The starting design was a 115-residue nanobody against a sce7725 family protein from Prevotella corporis, possibly a single domain of it.

Target: MYYPLLRGRQFELLALRGLSDDARYRQFVIPIIEPVRLDLKSLQLANDKFAECDCHSYLIVNPSVGEIADDDSPQLISDFLHNPAEKGLAFRPAFLCDEWLLENKGQLKSFNNALLVCMNVNSTSKCKFT

Starting nanobody: QVQLQESGGGLVQAGGSLRLSCAVSGITVSDAYMYWYRQAPGKQRELVAIIYTRGNTKYADSAKGRFTISRDNTKNTVYLQMDNLKPEDTAVYYCNAFGKSLDYWGQGTQVTVSS

Predicted starting complex, target first:
């Protein structure tokens, strides 16, 4: 199982929506998406497509880069994840292991099956907790 | 059946203010992500401001500190207060609603800022 970390730009999300029709992609790939845009339309459209095809994906709640990275953005992404789309929710929560998470552990506990994404200065590593 | 109608555009001198309104029918503004976009001649349409379903707001860097998005749920109307206007704010401003994964657009209102 491959867990690519991607920025949630329009073109990346469109590509993932197209790939979600491929049975080999659905079998072997679970993307971890870091939102970067203030506009959540592309994320909602991707969620609907992934829910329709039963595709698995993670969405980072505490993004570190892009227009959306600021102090109240984790609440915005959390609200997005708790706001049921018409076709249901396909995204599962993920959290970057950073200083924000250490100061906000309560938000981690508000989710079931959250993925922890841990990175260091010399390499990247991914940690998964349930 | 969903209709968005913008108003409040016009000609204003630099440093002036305008308030745009977007009257919405067919959907409830608090059940949708509500947006203001703008498009200047020869440029791509760009995001200006968002008000999310829970009432929290975000702004493009070009709008921060000068523009304020708000809504009145009793009138089913979204507003954009634009202060300290600059000539580069000259554009057609569009109201947009995204609800139940459907995208609804107004016709736009022209804002022209003279130097």
């Amino acid at each position: 199982m491959y867990y690519p970390l991607l920025r949630g730009r329009q073109f990346e999300l469109l590509a993932l929506r197209g790939l979600s029709d491929d049975a080999r992609y659905r079998q072997f790939v679970i993307p971890i998406i870091e939102p970067v845009r203030l506009d959540l339309k592309s994320l909602q459209l991707a969620n609907d497509k992934f829910a329709e095809c039963d595709c698995h994906s993670y969405l980072i709640v505490n993004p570190s880069v892009g227009e959306i990275a600021d102090d109240d953005s984790p609440q915005l992404i959390s609200d997005f994840l708790h706001n049921p789309a018409e076709k249901g929710l396909a995204f599962r929560p993920a959290f970057l292991c950073d200083e924000w998470l250490l100061e906000n552990k309560g938000q981690l506990k508000s989710f079931n099956n959250a993925l922890l994404v841990c990175m260091n200065v010399n390499s990247t590593s991914k940690c998964k907790f349930t | 059946q969903v209709q968005l109608q913008e108003s409040g555009g016009g000609l204003v001198q630099a440093g002036g203010s305008l308030r745009l309104s977007c009257a919405v029918s067919g959907i409830t503004v608090s059940d949708a992500y509500m947006y203001w976009y703008r498009q200047a001649p020869g440029k791509q349409r760009e995001l200006v401001a968002i008000i999310y379903t829970r009432g929290n707001t975000k702004y493009a860097d070009s709008a921060k500190g000068r523009f304020t998005i708000s809504r009145d749920n009793t009138k089913n109307t979204v507003y954009l207060q634009m202060d300290n206007l600059k000539p580069e704010d000259t554009a057609v401003y569009y109201c947009n609603a995204f609800g139940k994964s459907l995208d609804y657009w107004g016709q736009g209102t022209q804002v022209t800022v003279s130097s």

Residues are numbered sequentially along each chain, without an antibody scheme. The structures, and every verdict on binding, came from computation rather than experiment.

The nanobody sat across target loops and helices. Its CDR1 tyrosines Y33 and Y35, with framework Y37 and L47, met the target stretch from L38 to K41. CDR2 covered target L38 and L76 and presented positive charges to target D70, D72 and D79, while CDR3 reached target K41, Q44, L45 and D48. Each candidate carried replacements in the nanobody and was compared with the baseline, the best design up to that point.

## Candidate 1: R54S/F98Y

R54 in CDR2 formed a salt bridge with target D79, and F98 in CDR3 lay against target K41, Q44 and L45. The candidate scored far below the baseline. It could not be placed reliably on the target, so the lost charge and the added hydroxyl both remained suspects.

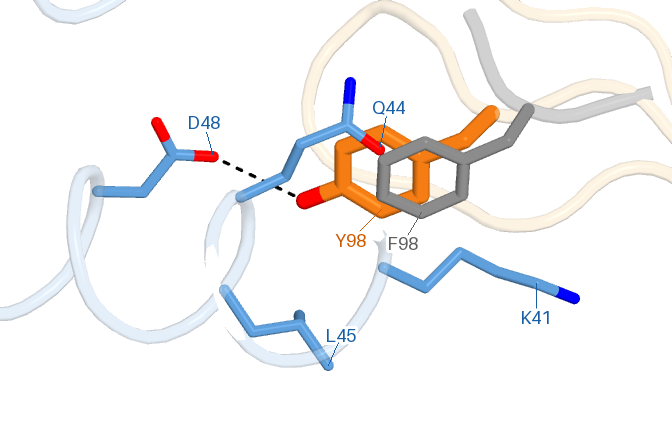
F98Y near target K41, Q44, L45 and D48, with the old side chain gray, the new one orange and target residues blue. Dashes in these pictures mark polar contacts in a single prediction; the text goes by what most predictions agree on, which may be fewer bonds.

## Candidate 2: S101T

S101 in CDR3 hydrogen-bonded to target D48. With threonine there, predicted affinity decreased. The binding geometry became uncertain; threonine retains a hydroxyl, but its branch beside the backbone may have suited the loop poorly.

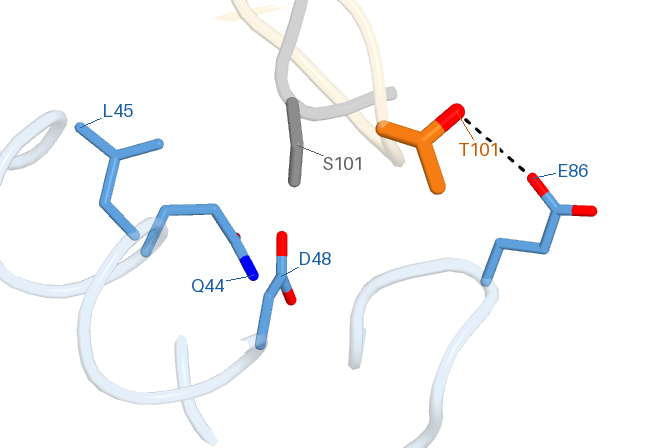
S101T with target Q44, L45, D48 and E86.

## Candidate 3: R54G/S101T

These replacements altered the partners of two target aspartates, D79 and D48. The pair came out behind in the prediction. Neither new residue held a consistent contact, suggesting that both polar links had been given up for nothing in return.

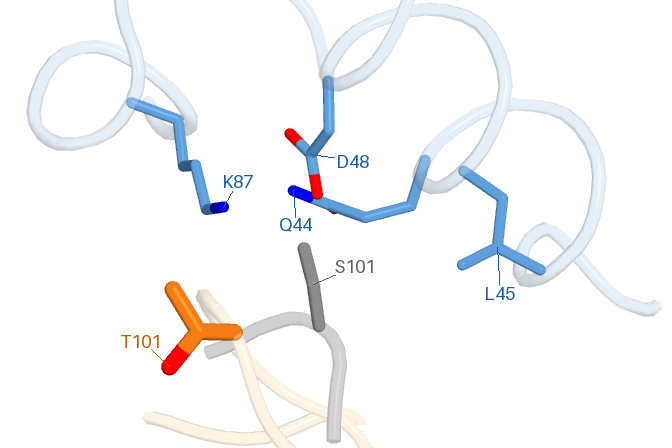
S101T beside target Q44, L45, D48 and K87.

## Candidate 4: D103K

D103 in CDR3 formed a salt bridge with target K41. The lysine variant was predicted to bind more weakly. No dependable complex emerged, and the likely cause was a positive charge now facing another.

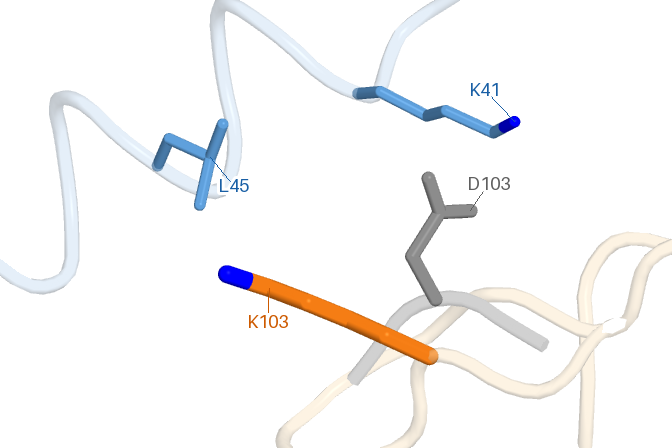
D103K with target K41 and L45.

## Candidate 5: Y33M/R54H/N56Q/F98M

Y33 rested on target L40 and N56 on target L76, while R54 paired with target D79 and F98 covered target K41, Q44 and L45. This combination scored below the baseline.

M33 and Q56 kept the old contacts, and Q56 added a hydrogen bond to target D79. However, H54 touched that aspartate without a salt bridge, M98 no longer reached target Q44, and S101 lost its bond to target D48. Together, the losses may have outweighed the gain.

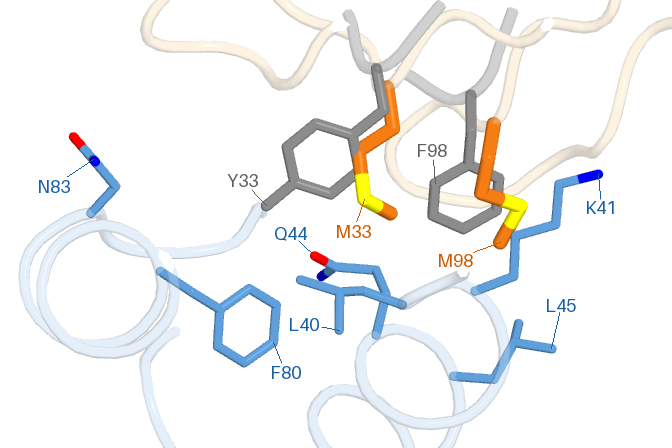
F98M and Y33M among target L40, K41, Q44, L45, F80 and N83.

## Candidate 6: Y52V/D103E

Y52 in CDR2 hydrogen-bonded to the backbone of target L38 and leaned on target L40 and L76; D103 paired with target K41. Predicted affinity was essentially unchanged, and the starting design remained the baseline.

V52 retained only target L76, while E103 preserved the salt bridge and lay along the lysine. Y33, L47 and R54 gained contacts with target Q44, D39 and N83, respectively, perhaps offsetting the missing ring.

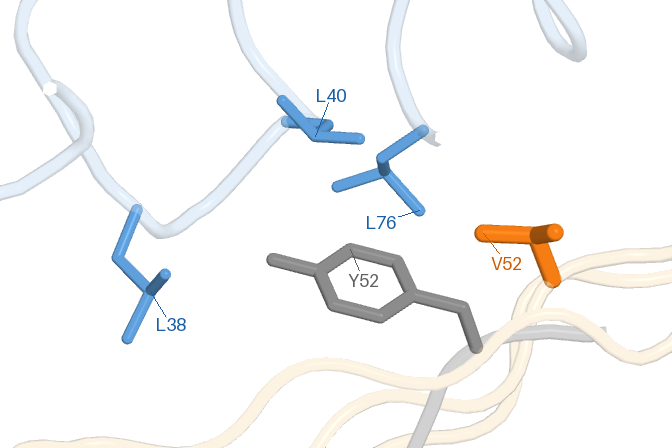
Y52V with target L38, L40 and L76.

## Candidate 7: R54G/F98L/G99D/S101T

G99 in CDR3 had no lasting contact, whereas R54 engaged target D79, F98 the patch around target Q44, and S101 target D48. The candidate came out far behind in the prediction. Its placement was unclear, and although it included the unfavorable S101T, the loss could not be assigned to any one replacement.

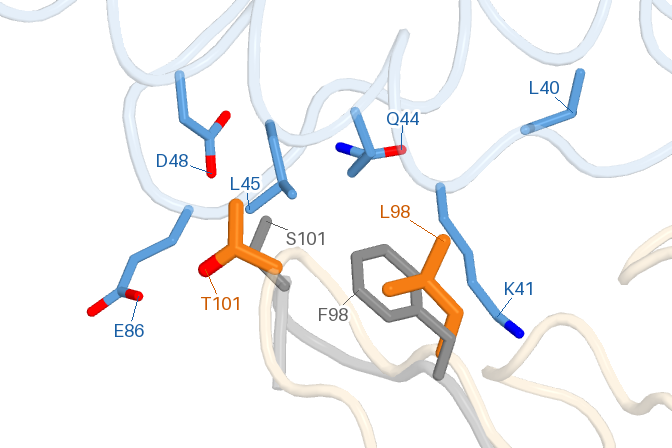
F98L and S101T near target L40, K41, Q44, L45, D48 and E86.

## Candidate 8: T53Y/N96D

T53 in CDR2 only grazed target N83, and N96 in CDR3 hydrogen-bonded to target K41. This candidate was predicted to bind more tightly and became the baseline.

Y53 reached across target D79 and N83 and hydrogen-bonded to the D79 backbone. D96 turned a neutral bond into a salt bridge with target K41, against which D103 also settled. Added surface and better charge pairing were both plausible contributors, but were not tested separately.

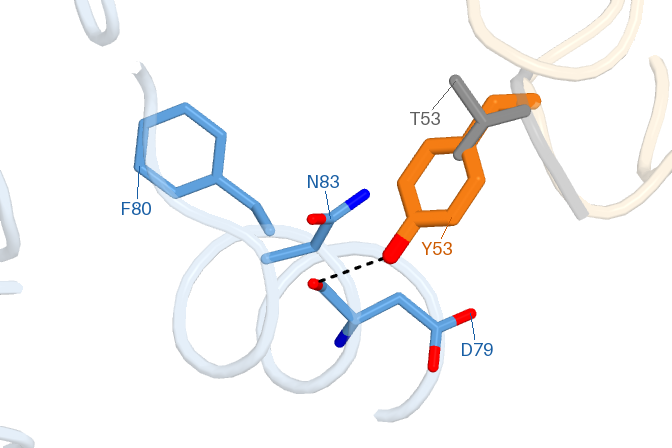
T53Y with target D79, F80 and N83.

## Candidate 9: Y52H/D96E

Y52 bridged target L38, L40 and L76, and the new D96 paired with target K41. Predicted affinity decreased sharply. The model gave no trustworthy arrangement; a more polar ring among the leucines, or a longer acid at the salt bridge, may have fitted badly.

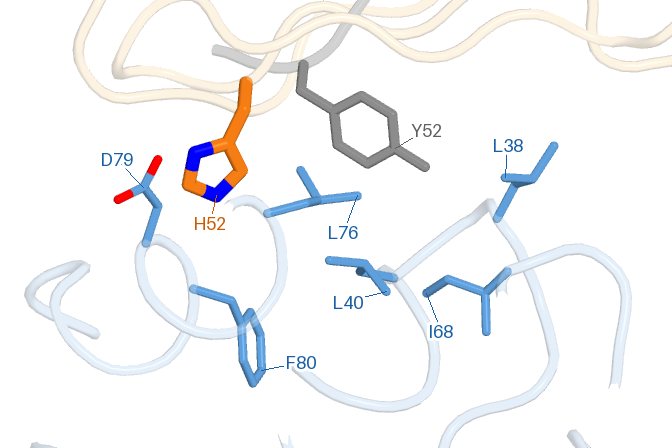
Y52H amid target L38, L40, I68, L76, D79 and F80.

## Candidate 10: Y53S/R54K/D96N/F98L

Y53 and R54 both engaged target D79, while D96 and F98 both met target K41. The candidate scored far below the baseline, with no well-defined docking. It removed both features introduced by candidate 8, a plausible cost, though the other replacements may also have mattered.

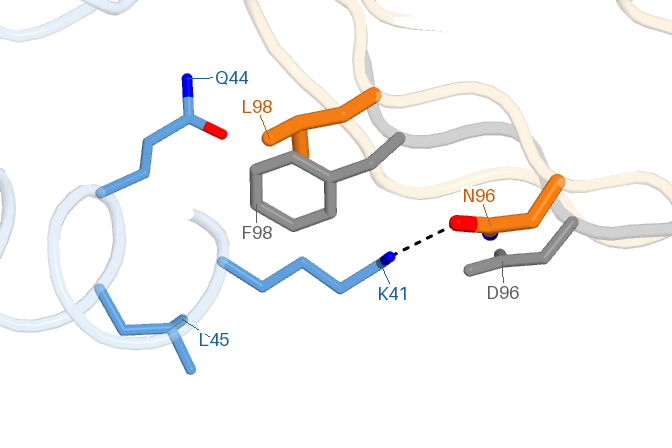
F98L and D96N with target K41, Q44 and L45.

## Candidate 11: K58W

K58 in CDR2 ran along target L38 and L76 and formed salt bridges with target D70 and D72. Tryptophan was predicted to bind far more weakly. The complex was poorly resolved, probably because a bulky, neutral ring could not serve this acidic patch as a flexible cation had.

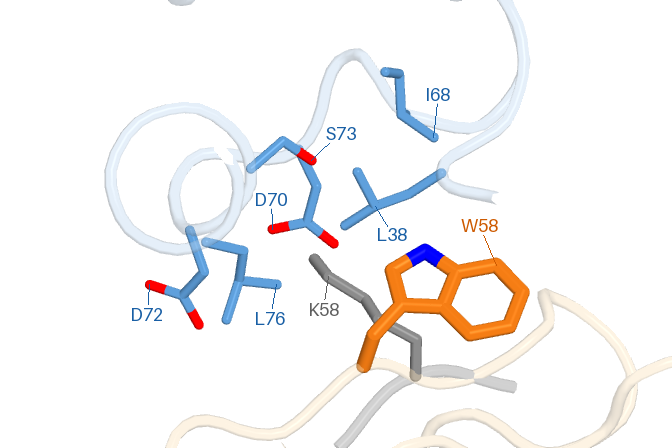
K58W near target L38, I68, D70, D72, S73 and L76.

## Candidate 12: F98N

F98 laid its ring against target K41, Q44 and L45. Asparagine came out ahead in the prediction and was carried forward.

N98 hydrogen-bonded to target Q44. Elsewhere, Y35 gained a bond to the target L40 backbone and R54 reached target Q75, while Y37 traded its hydrogen bond to target K41 for simple contact. I50 left target L38, and Y53 lost its backbone bond. A compact amide apparently suited this partly polar surface better than the ring, though the surrounding shifts may have contributed.

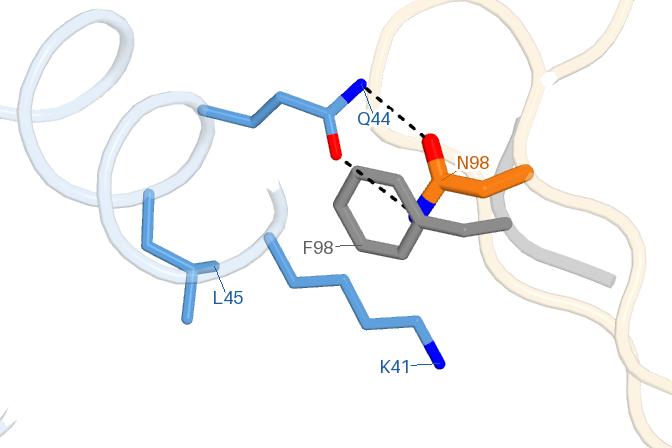
F98N with target K41, Q44 and L45.

## Candidate 13: Y35E/K100I

Y35 lay against target D39 and K41 and bonded to the target L40 backbone; K100 in CDR3 merely brushed target P84 and A85. The pair scored far below the baseline. No convincing binding mode was found. Exchanging a central ring for an acid beside target D39 was a plausible cause, although K100I could have shared the blame.

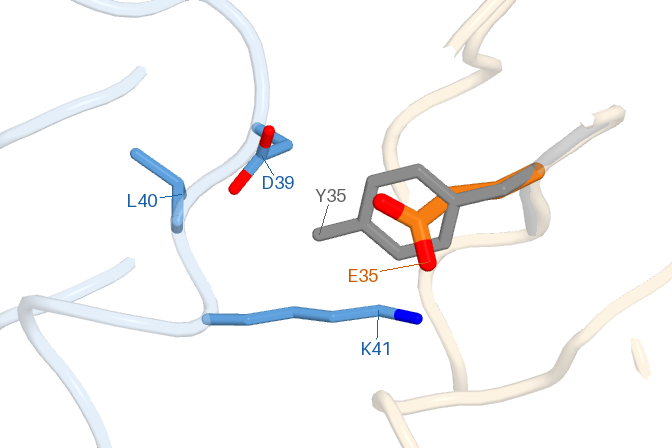
Y35E, superimposed on the baseline's pose, with target D39, L40 and K41.

## Candidate 14: R54G/N98L

R54 touched target Q75 and paired with target D79, and N98 bonded to target Q44. Predicted affinity decreased steeply, and the nanobody's position was left in doubt. Neither new side chain could supply the old polar interaction, which may explain the drop.

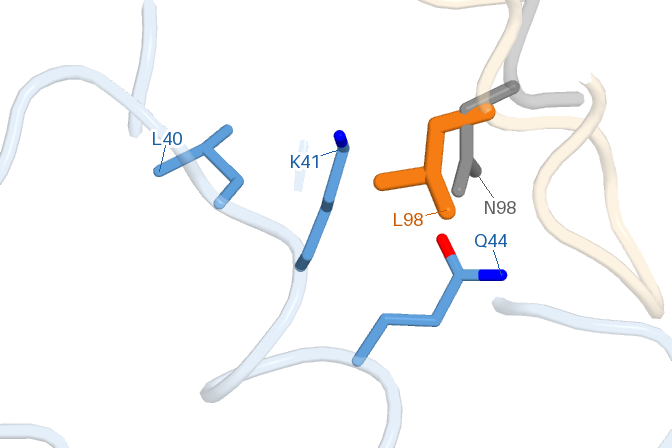
N98L with target L40, K41 and Q44.

## Candidate 15: T57I/K58R/G99K/S101F

T57 in CDR2 and G99 made no persistent contacts. K58 touched target L38 and paired with target D70 and D72, and S101 bonded to target D48. The candidate scored above the baseline and replaced it.

F101 spread over target Q44, N47, F80, N83, A85 and L89. R58 kept target L38 and the D72 salt bridge, gave up D70, and added L76 and a hydrogen bond to the I68 backbone. I57 and K99 stayed unengaged. Y53 bonded to the backbones of target D79 and N83, while Y35 lost its backbone bond and R54 lost its salt bridge and target Q75.

The broad aromatic contact, beyond a threonine's reach, offered an appealing explanation, but no variant isolated it.

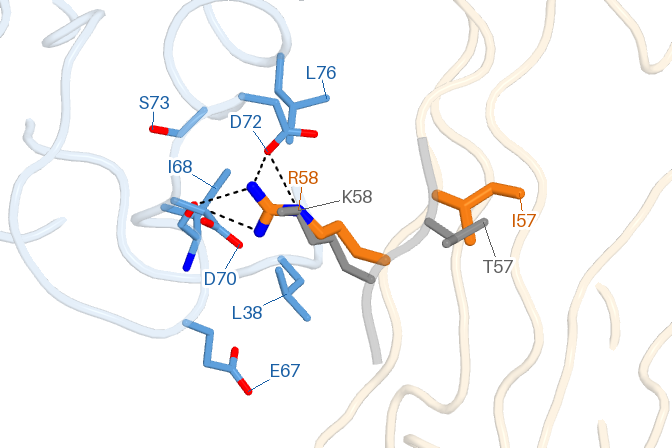
K58R and T57I near target L38, E67, I68, D70, D72, S73 and L76.

## Candidate 16: R54L/D96E

R54 still touched target D79, and D96 paired with target K41. This candidate was predicted to bind much more weakly. L54 and E96 preserved those same interactions, but Y35 and Y37 no longer lay against target K41. The longer acid may have displaced the lysine, though the contacts did not fully explain so large a loss.

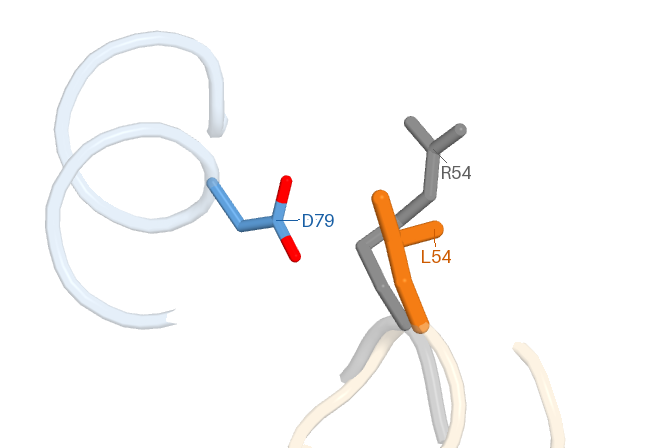
R54L beside target D79.

## Candidate 17: Y52I

Y52 still bonded to the target L38 backbone and rested on target L40 and L76. Isoleucine came out far behind in the prediction and yielded no reliable complex. Losing the ring and hydroxyl was probably costly. The similar valine had been tolerated in candidate 6, but alongside D103E and in a different background.

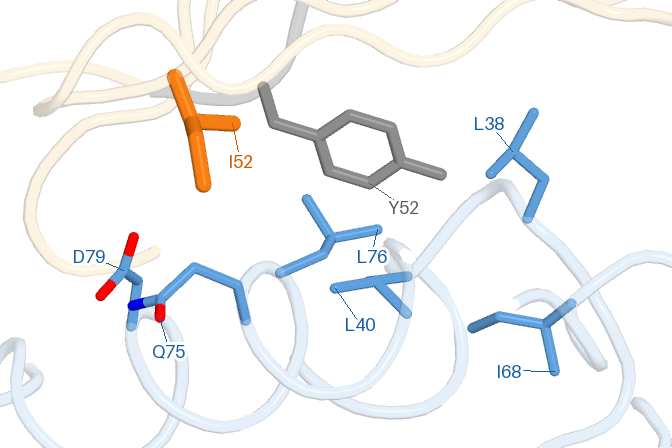
Y52I amid target L38, L40, I68, Q75, L76 and D79.

## What the target wanted

The best design overall was candidate 15, which carried T53Y/T57I/K58R/N96D/F98N/G99K/S101F. It scored far above the starting nanobody, and its interface was modelled with confidence.

Final nanobody: QVQLQESGGGLVQAGGSLRLSCAVSGITVSDAYMYWYRQAPGKQRELVAIIYYRGNIRYADSAKGRFTISRDNTKNTVYLQMDNLKPEDTAVYYCDANKKFLDYWGQGTQVTVSS

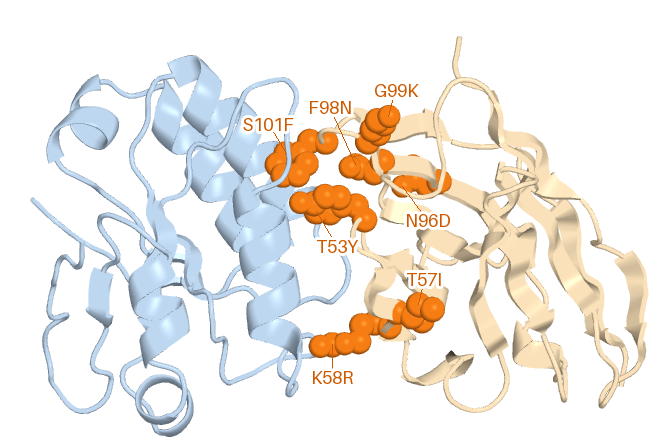
The whole final complex, with the target pale blue, the nanobody pale orange and side chains that differ from the start as orange spheres.

The predictions favored acids around target K41, with aspartate at nanobody position 96 and aspartate, or possibly glutamate, at 103. They favored tyrosines at 33, 35, 37 and 52 along target L38 to K41, and a long cation at 58 facing target D72. A small amide at 98 suited target Q44. Aromatic rings at 53, by target D79 and N83, and at 101, by target F80 and L89, were favored as parts of combined changes. Neighboring K100 and L102 extended the final interface to target E86.

The predictions argued against lysine at nanobody position 103, tryptophan at 58, threonine at 101 and isoleucine at 52. Every candidate that replaced R54, introduced E35 or E96, or put leucine at 98 also fell behind, although those replacements were only ever tested in combinations.